# Designing a nanobody against a DUF465 domain-containing protein

The binder covers a helical surface of a DUF465 domain-containing protein from Hyphomicrobiales. Two stretches of the target form this surface, mixing small and hydrophobic side chains with charged and polar ones. All structures and binding outcomes described here are computer predictions, not measurements.

Target sequence: MSIPHELSLEFPESWGAIEQLMLFDAVFCDLATAYQEINRRIFRIETLEEPAEPDVLADLKRHRSQLKNEIAAAIAATRCAVA

Starting nanobody, 125 residues: QVQLVESGGGLVQTGGSLRLSCAASGRTSSIKAVGWFRQAPGKEREFVSSIESLTDFTFYANSVKGRFTISRDNAKNTVYLQMNSLKAEDTAVYYCAARLAILPGSLLPEDYDYWGQGTQVTVSS

The two are predicted to dock like this:
């Protein structure tokens, strides 16, 4: 069973860059870990394995989106430096 | 080793404002979130607000949304809690706390590793 919104699904064409950043950039590794933790918590709430109020779920989804945007910005910065 | 020192508490009338500060020192680069909790006499310590160090994303307890604002000044290693439109039920000892684990949005006191001494906030009519 695959969890939706995992990083490999959200950035399929950038997975190589993500793997490199996770190896060499501690701040990026923390960003990616935070995204994974929050995404899996959202999954547990939506599958009724963890209780949460609707506004808590909404806040978590907003935070996941911000994390995705910051991950995307880090990927774009790497491509700019390499290009 | 992280040390946290709260300040800014005091006595204020209903509808008034206070700004709490939480100054962090020691190995502050390990901090993943700073949170504010409060405890009224005879009650359990409850979550108030938190700010995530990686993203500056903020969380608020429903009882304080729209009235309290958490913010951070990285240059000073200080987190602030601006408390507006204060009510009698906001009377409590306010604690800042630091979480070292990557647990985005945790409301649980047991997920926070270091705690300040607390600062008293008293709201009178």
């Amino acid at each position: 069973m695959s969890i939706p919104h995992e990083l490999s699904l959200e950035f399929p064409e950038s997975w190589g860059a993500i793997e490199q950043l996770m190896l060499f950039d501690a701040v990026f590794c923390d960003l990616a870990t935070a995204y994974q933790e929050i995404n899996r918590r959202i999954f547990r709430i939506e599958t009724l394995e963890e209780p949460a109020e609707p506004d808590v779920l909404a806040d978590l989804k907003r935070h996941r989106s911000q994390l995705k945007n910051e991950i995307a910005a880090a990927i774009a910065a790497t491509r700019c430096a390499v290009a | 080793q992280v040390q946290l020192v709260e300040s800014g508490g005091g006595l204020v009338q209903t509808g008034g404002s206070l700004r709490l500060s939480c100054a962090a020192s020691g190995r502050t680069s390990s901090i993943k979130a700073v949170g504010w909790f409060r405890q009224a006499p005879g009650k359990e310590r409850e979550f108030v607000s938190s700010i995530e160090s990686l993203t500056d994303f903020t969380f608020y307890a429903n009882s304080v949304k729209g009235r309290f604002t958490i913010s951070r000044d990285n240059a000073k290693n200080t987190v602030y809690l601006q408390m507006n439109s204060l009510k009698a039920e906001d009377t409590a000892v306010y604690y800042c706390a630091a979480r070292l684990a990557i647990l985005p949005g945790s409301l649980l006191p047991e997920d926070y590793d270091y705690w300040g001494q607390g600062t008293q906030v008293t709201v009178s009519s």

Residues are numbered sequentially along each chain, not by an antibody scheme. The site runs from the target's D30 to R41 on one stretch and from D55 to E70 on the other.

At the start, the binder's CDR2 loop reaches from the target's D30 and L31 across to H63 and its neighbors, while CDR3 lies against D30, T33, A34 and I38. The binder's K32, in CDR1, forms a salt bridge with the target's D30, and framework residues N62 and K65 meet the target's acidic D55 and D59 region. Each step makes one change to the current lead, the best design so far, and is compared with it.

1. What does L54V, a shortening of a hydrophobic side chain in CDR2, do to the starting design? Predicted binding is essentially unchanged. Valine rests against the target's D30 and L31 just as leucine does, which suggests that either aliphatic side chain can cover this spot. Nearby, the binder's E52 loses touch with the target's H63, and T55 loses its hydrogen bonds to H63 and Q66, while the binder's F57 gains packing against the target's I38 and L67. These shifts may offset one another. The starting design remains the current lead.

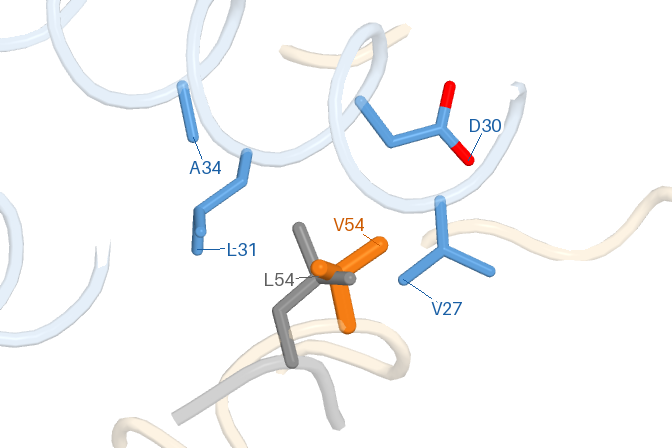
L54V beside the target's V27, D30, L31 and A34, with the old side chain in gray, the new one in orange and target residues in blue. Throughout, dashed lines are the polar contacts of just the one model drawn; the description keeps to bonds found in a majority of the models.

2. How does the polar change L54Q fare at the same position? The predicted effect is negative. Glutamine still touches the target's D30 but not L31. An amide is a poor partner for a leucine side chain, so the loss of this hydrophobic pairing is a likely cause. The binder keeps L54.

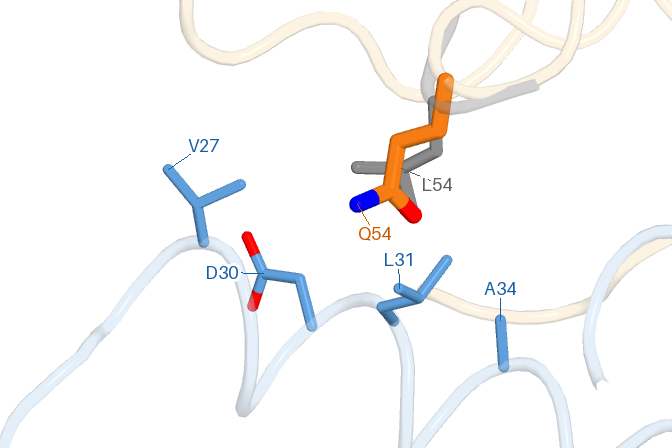
L54Q with the target's V27, D30, L31 and A34.

3. What happens when L107R puts a positive charge in CDR3? This change is predicted to improve binding. Leucine has no lasting contact with the target, and arginine only grazes the target's V56 and D59, so direct contacts explain little. A positive charge may suit the acidic surroundings of the target's D55 and D59, although no steady salt bridge from R107 appears here. The design with R107 becomes the current lead.

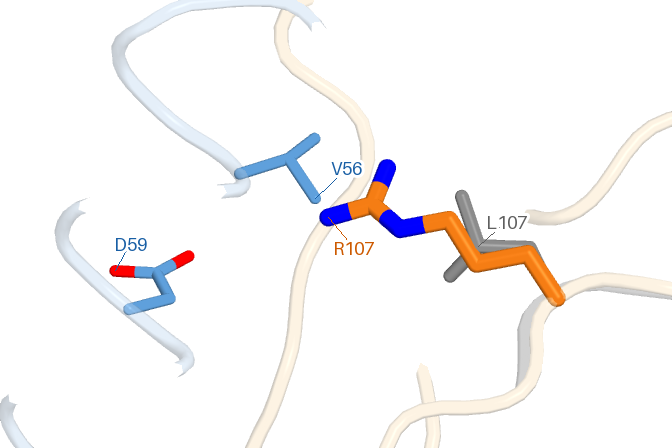
L107R near the target's V56 and D59.

4. What follows from F59Y, which adds a hydroxyl to a CDR2 ring? The modelled interface improves greatly. Phenylalanine in the current lead lies against the target's D59, L60 and H63. Tyrosine preserves all of that packing and adds a hydrogen bond to H63. Histidine can both pack against a ring and exchange hydrogen bonds, and tyrosine probably gains by using both properties. Y59 joins R107 in the current lead.

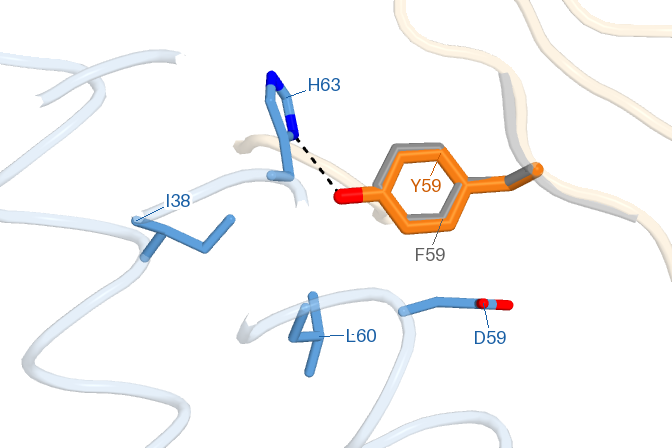
F59Y among the target's I38, D59, L60 and H63.

5. Where does F57L, an aromatic-to-aliphatic change in CDR2, leave the design? It scores far below the current lead in predicted binding. Phenylalanine lies against the target's R62 and H63, whereas leucine leaves R62 and touches H63, Q66 and L67. The binder's E52 and T55 also lose their contacts with the target's H63. A flat ring suits the planar groups of arginine and histidine, and it may help hold the rest of the loop in place. F57 stays.

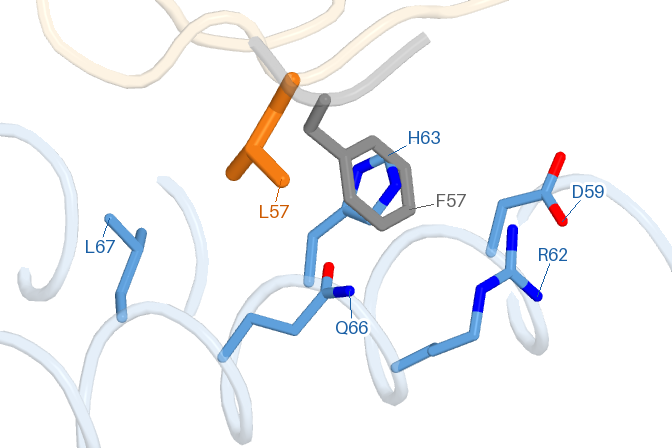
F57L with the target's D59, R62, H63, Q66 and L67.

6. And what of F57Y, which gives that ring a hydroxyl? The prediction shows no real difference. Tyrosine retains the packing against the target's R62 and H63, extends it to D59, and forms hydrogen bonds to R62 and to both the side chain and backbone of D59. These bonds may only repay the cost of taking polar groups out of water. The same chemical change that helps at binder position 59 is thus neutral at 57, and the current lead retains F57.

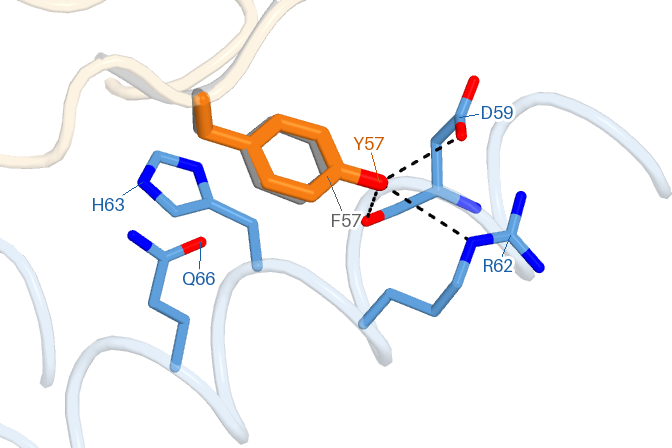
F57Y with the target's D59, R62, H63 and Q66.

7. How does the interface respond to I102F, a larger hydrophobic residue in CDR3? Predicted binding is sharply reduced. Isoleucine covers the target's D30, T33 and A34, while phenylalanine reaches only D30 and T33. CDR2 is affected too: the binder's E52 and T55 lose the target's H63, and F57 picks up Q66 and L67. The rigid ring probably cannot settle against the small A34 as a branched side chain does, and the misfit may shift the binder. I102 is retained.

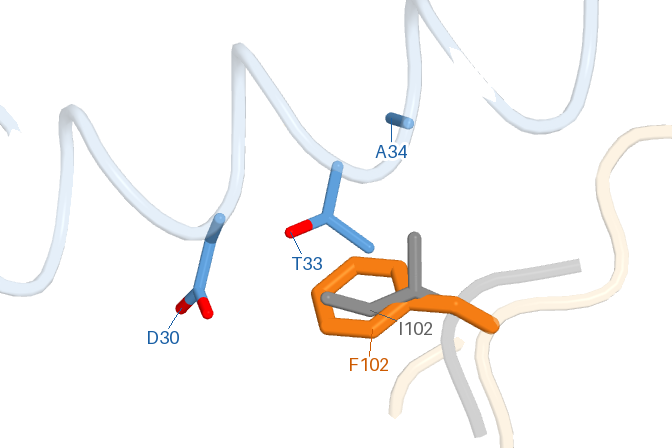
I102F against the target's D30, T33 and A34.

8. What comes of G105W, which gives a CDR3 glycine a bulky side chain? The modelled interface deteriorates. The backbone hydrogen bond to the target's R41 survives, and tryptophan adds packing against V56 and L60. The binder's F57 and P104 also gain contact with the target's Q66 and R41, respectively. However, the binder's Y59 loses the target's L60, T55 stops packing against H63, and K65 loses its salt bridge to D55. The new side chain seems to gain its contacts at the expense of established ones, and G105 stays.

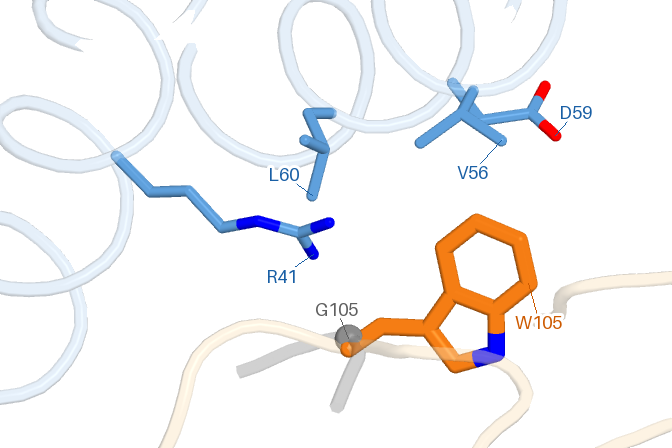
G105W near the target's R41, V56, D59 and L60.

9. What is the effect of Y59H, a smaller and more polar ring in CDR2? It is predicted to impair binding. Like tyrosine, histidine touches the target's D59 and H63 and hydrogen bonds to H63, but it misses L60. The binder's T55 also loses the target's H63, while F57 gains contact with Q66 and R107 forms a salt bridge to D59. Read alongside step 4, this suggests that the position needs both the hydrogen bond and a ring that reaches the hydrophobic L60. The current lead keeps Y59.

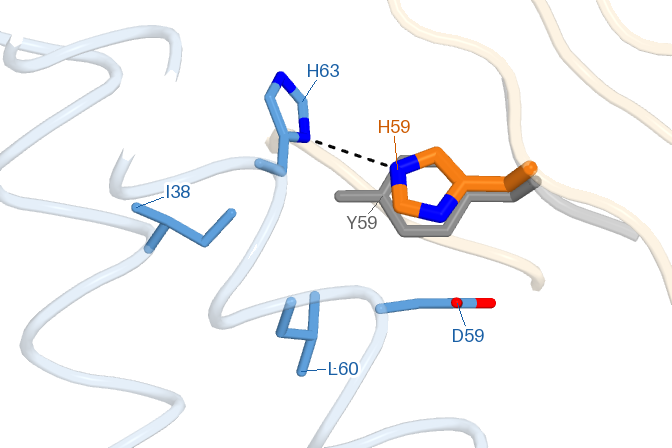
Y59H among the target's I38, D59, L60 and H63.

10. How does the design respond when I102G removes a CDR3 side chain? The predicted effect is strongly negative. Packing against the target's D30, T33 and A34 disappears, and glycine merely brushes E37. The binder's P104 also loses the target's A34, and T55 no longer packs against H63. A new salt bridge from the binder's R107 to the target's D59 does not compensate. Since both phenylalanine and glycine do poorly, isoleucine's size and shape appear to matter, and it stays.

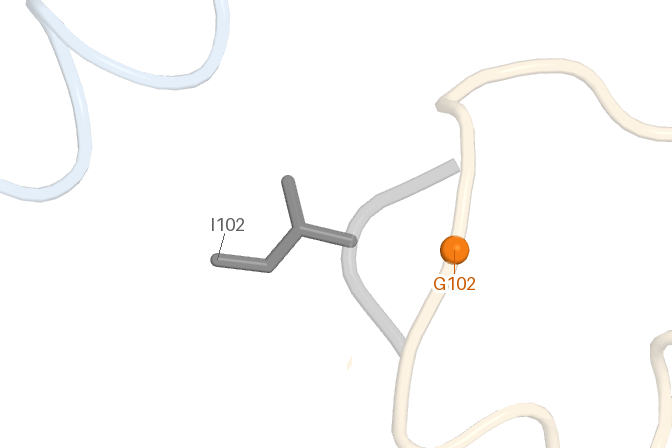
I102G, with the old binder laid onto the new pose and no target residue close enough to be drawn.

11. What does the small polar change G105S bring to CDR3? Predicted binding is reduced. Serine hydrogen bonds to the target's R41, in place of the bond made by glycine's backbone. The binder's P104 gains the target's R41 but loses A34, T55 stops packing against H63, and R107 gains a salt bridge to D59. Both a small and a large side chain disturb other contacts here, so the loop may depend on glycine's compactness or backbone freedom. G105 is kept.

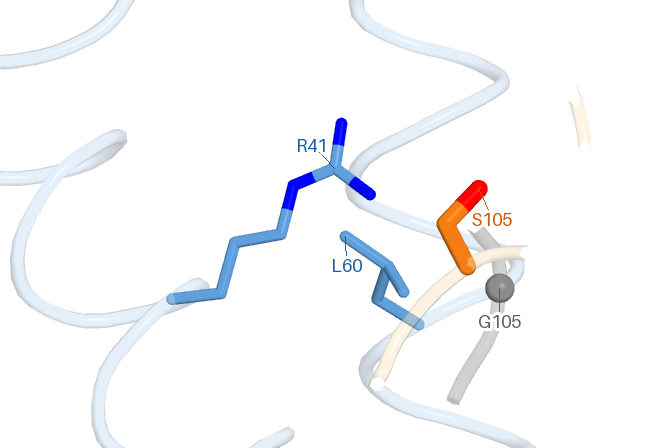
G105S near the target's R41 and L60.

12. How does L103V, which trims another CDR3 residue, compare with the current lead? The two are about level in predicted binding. Leucine only skims the target's E37, and valine makes no persistent contact. Although it sits between the binder's I102 and P104, this side chain seems to contribute little to the interface. L103 remains.

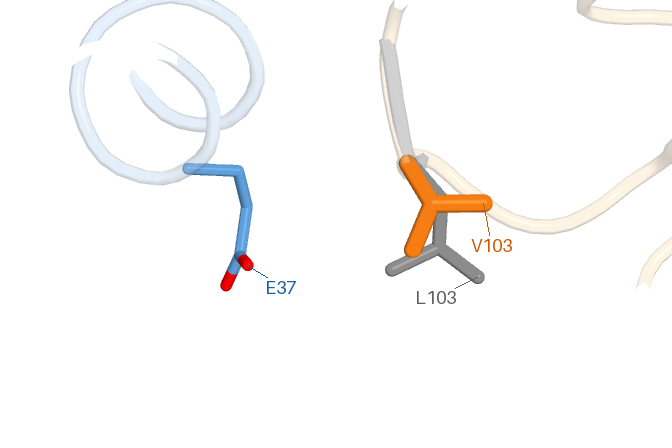
L103V beside the target's E37.

13. What happens when P104T replaces the proline in CDR3? The modelled interface deteriorates badly. Proline sits against the target's A34 and I38. Threonine loses both, instead touching H63 and making a backbone hydrogen bond to E37. Proline's compact, nonpolar ring suits this hydrophobic patch and also restricts the backbone, so the change may cost both packing and loop shape. P104 stays.

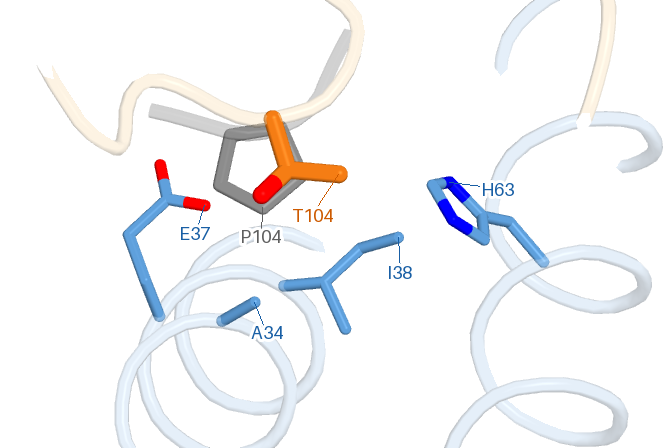
P104T with the target's A34, E37, I38 and H63.

14. What results from L54Y, which places an aromatic ring at this CDR2 position? It scores below the current lead in predicted binding. Tyrosine gives up leucine's contacts with the target's D30 and L31 and lies against A34 and L67 instead. Both glutamine and tyrosine lose L31 and fare worse, while valine keeps it and holds level. This points to a modest aliphatic side chain as the best match among those tried, and L54 is retained.

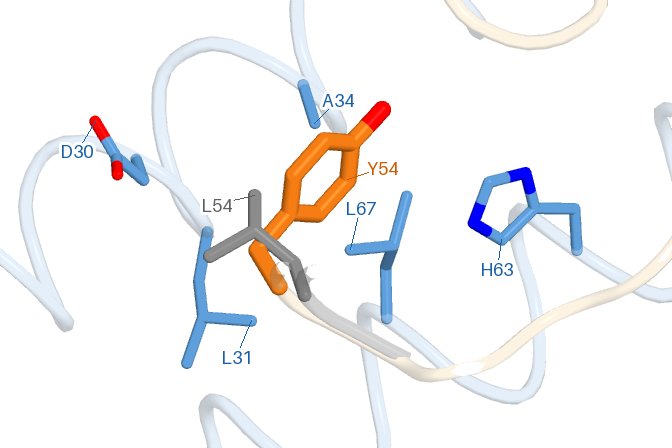
L54Y with the target's D30, L31, A34, H63 and L67.

15. How does P104M, with its flexible hydrophobic side chain, fare in CDR3? It is predicted to impair binding severely. Methionine keeps proline's packing against the target's A34 and I38, reaches H63, and adds backbone hydrogen bonds to E37 and R41. The contacts alone do not explain the decline. Threonine and methionine both lack proline's backbone constraint, which makes loop shape a plausible common cause. The current lead keeps P104.

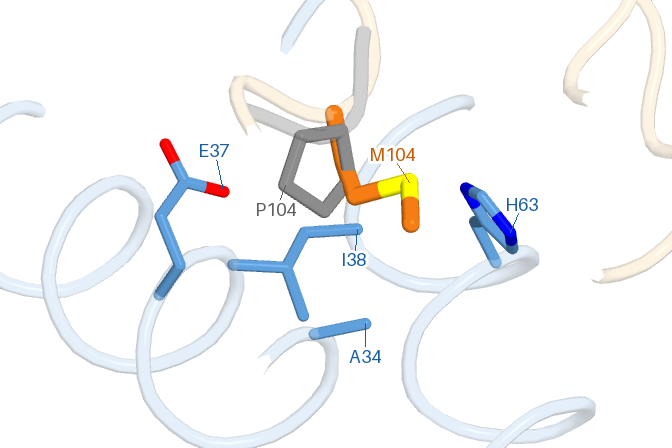
P104M with the target's A34, E37, I38 and H63.

16. What does F57N, a change from a ring to a small amide, do in CDR2? Predicted binding drops steeply. Asparagine touches the target's H63 but not R62, and the binder's E52 and T55 lose H63, as they do with leucine at this position. Phenylalanine and tyrosine both preserve these contacts, which supports the inference that an aromatic ring is what counts here. F57 stays.

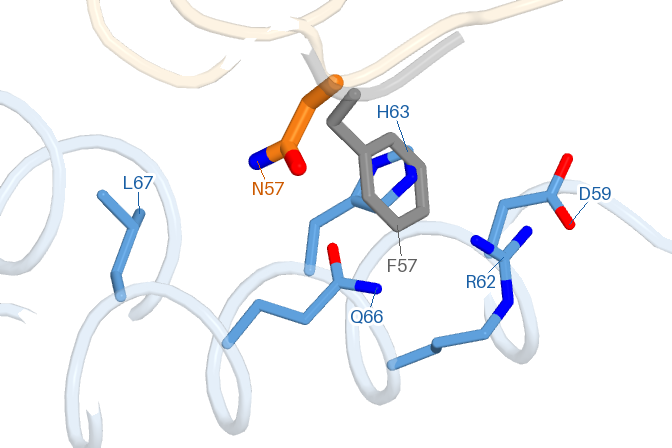
F57N with the target's D59, R62, H63, Q66 and L67.

17. What is the result of E52W, which exchanges an acid in CDR2 for a large aromatic residue? The predicted effect is negative by a wide margin. Glutamate rests against the target's H63, and tryptophan spreads over A34, H63 and L67. The binder's T55 loses the target's H63 and trades its backbone hydrogen bond with Q66 for a side-chain one. The binder's F57 gains contact with the target's Q66, and L103 with E37. The bulky ring may crowd the loop out of position, though the lost charge could also matter. E52 is retained.

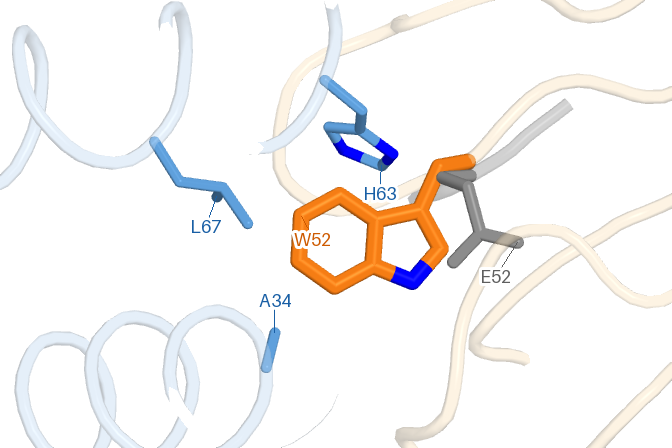
E52W against the target's A34, H63 and L67.

The best design overall is the one from step 4, carrying L107R and F59Y. Its predicted binding is far better than that of the starting nanobody, and its interface is modelled with confidence.

Final sequence: QVQLVESGGGLVQTGGSLRLSCAASGRTSSIKAVGWFRQAPGKEREFVSSIESLTDFTYYANSVKGRFTISRDNAKNTVYLQMNSLKAEDTAVYYCAARLAILPGSRLPEDYDYWGQGTQVTVSS

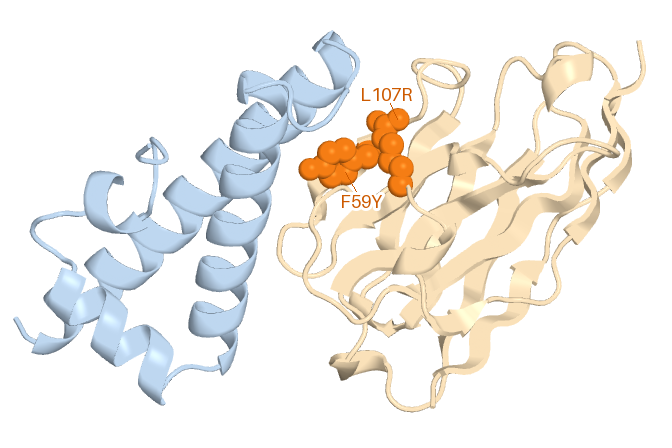
The whole final complex, with the target in pale blue, the binder in pale orange and the side chains that differ from the start as orange spheres.

The predictions favor a binder whose CDR2 surrounds the target's H63. Binder position 59 does best with tyrosine, which hydrogen bonds to H63 while covering the target's D59 and L60. Position 57 calls for phenylalanine or tyrosine against the target's R62 and H63, and position 54 for leucine or valine against D30 and L31. The binder's E52 and T55 complete the setting around H63, and its N62 and K65 supply polar and charged partners for the target's acidic end. T55, N62 and K65 are never varied, so their individual value is untested.

In CDR3, the predictions favor isoleucine at 102 over the target's D30, T33 and A34, proline at 104 over A34 and I38, and glycine at 105 with its backbone bonded to R41. Arginine is preferred to leucine at 107, near the target's D59, while 103 accepts leucine or valine. The changes to avoid are a non-aromatic residue at binder position 57, histidine at 59, glutamine or tyrosine at 54, tryptophan at 52, and the replacements tried at 102, 104 and 105. On this surface, extra contacts are not enough: the predictions favor side chains that fit while preserving the packing, and probably the shape, of both loops.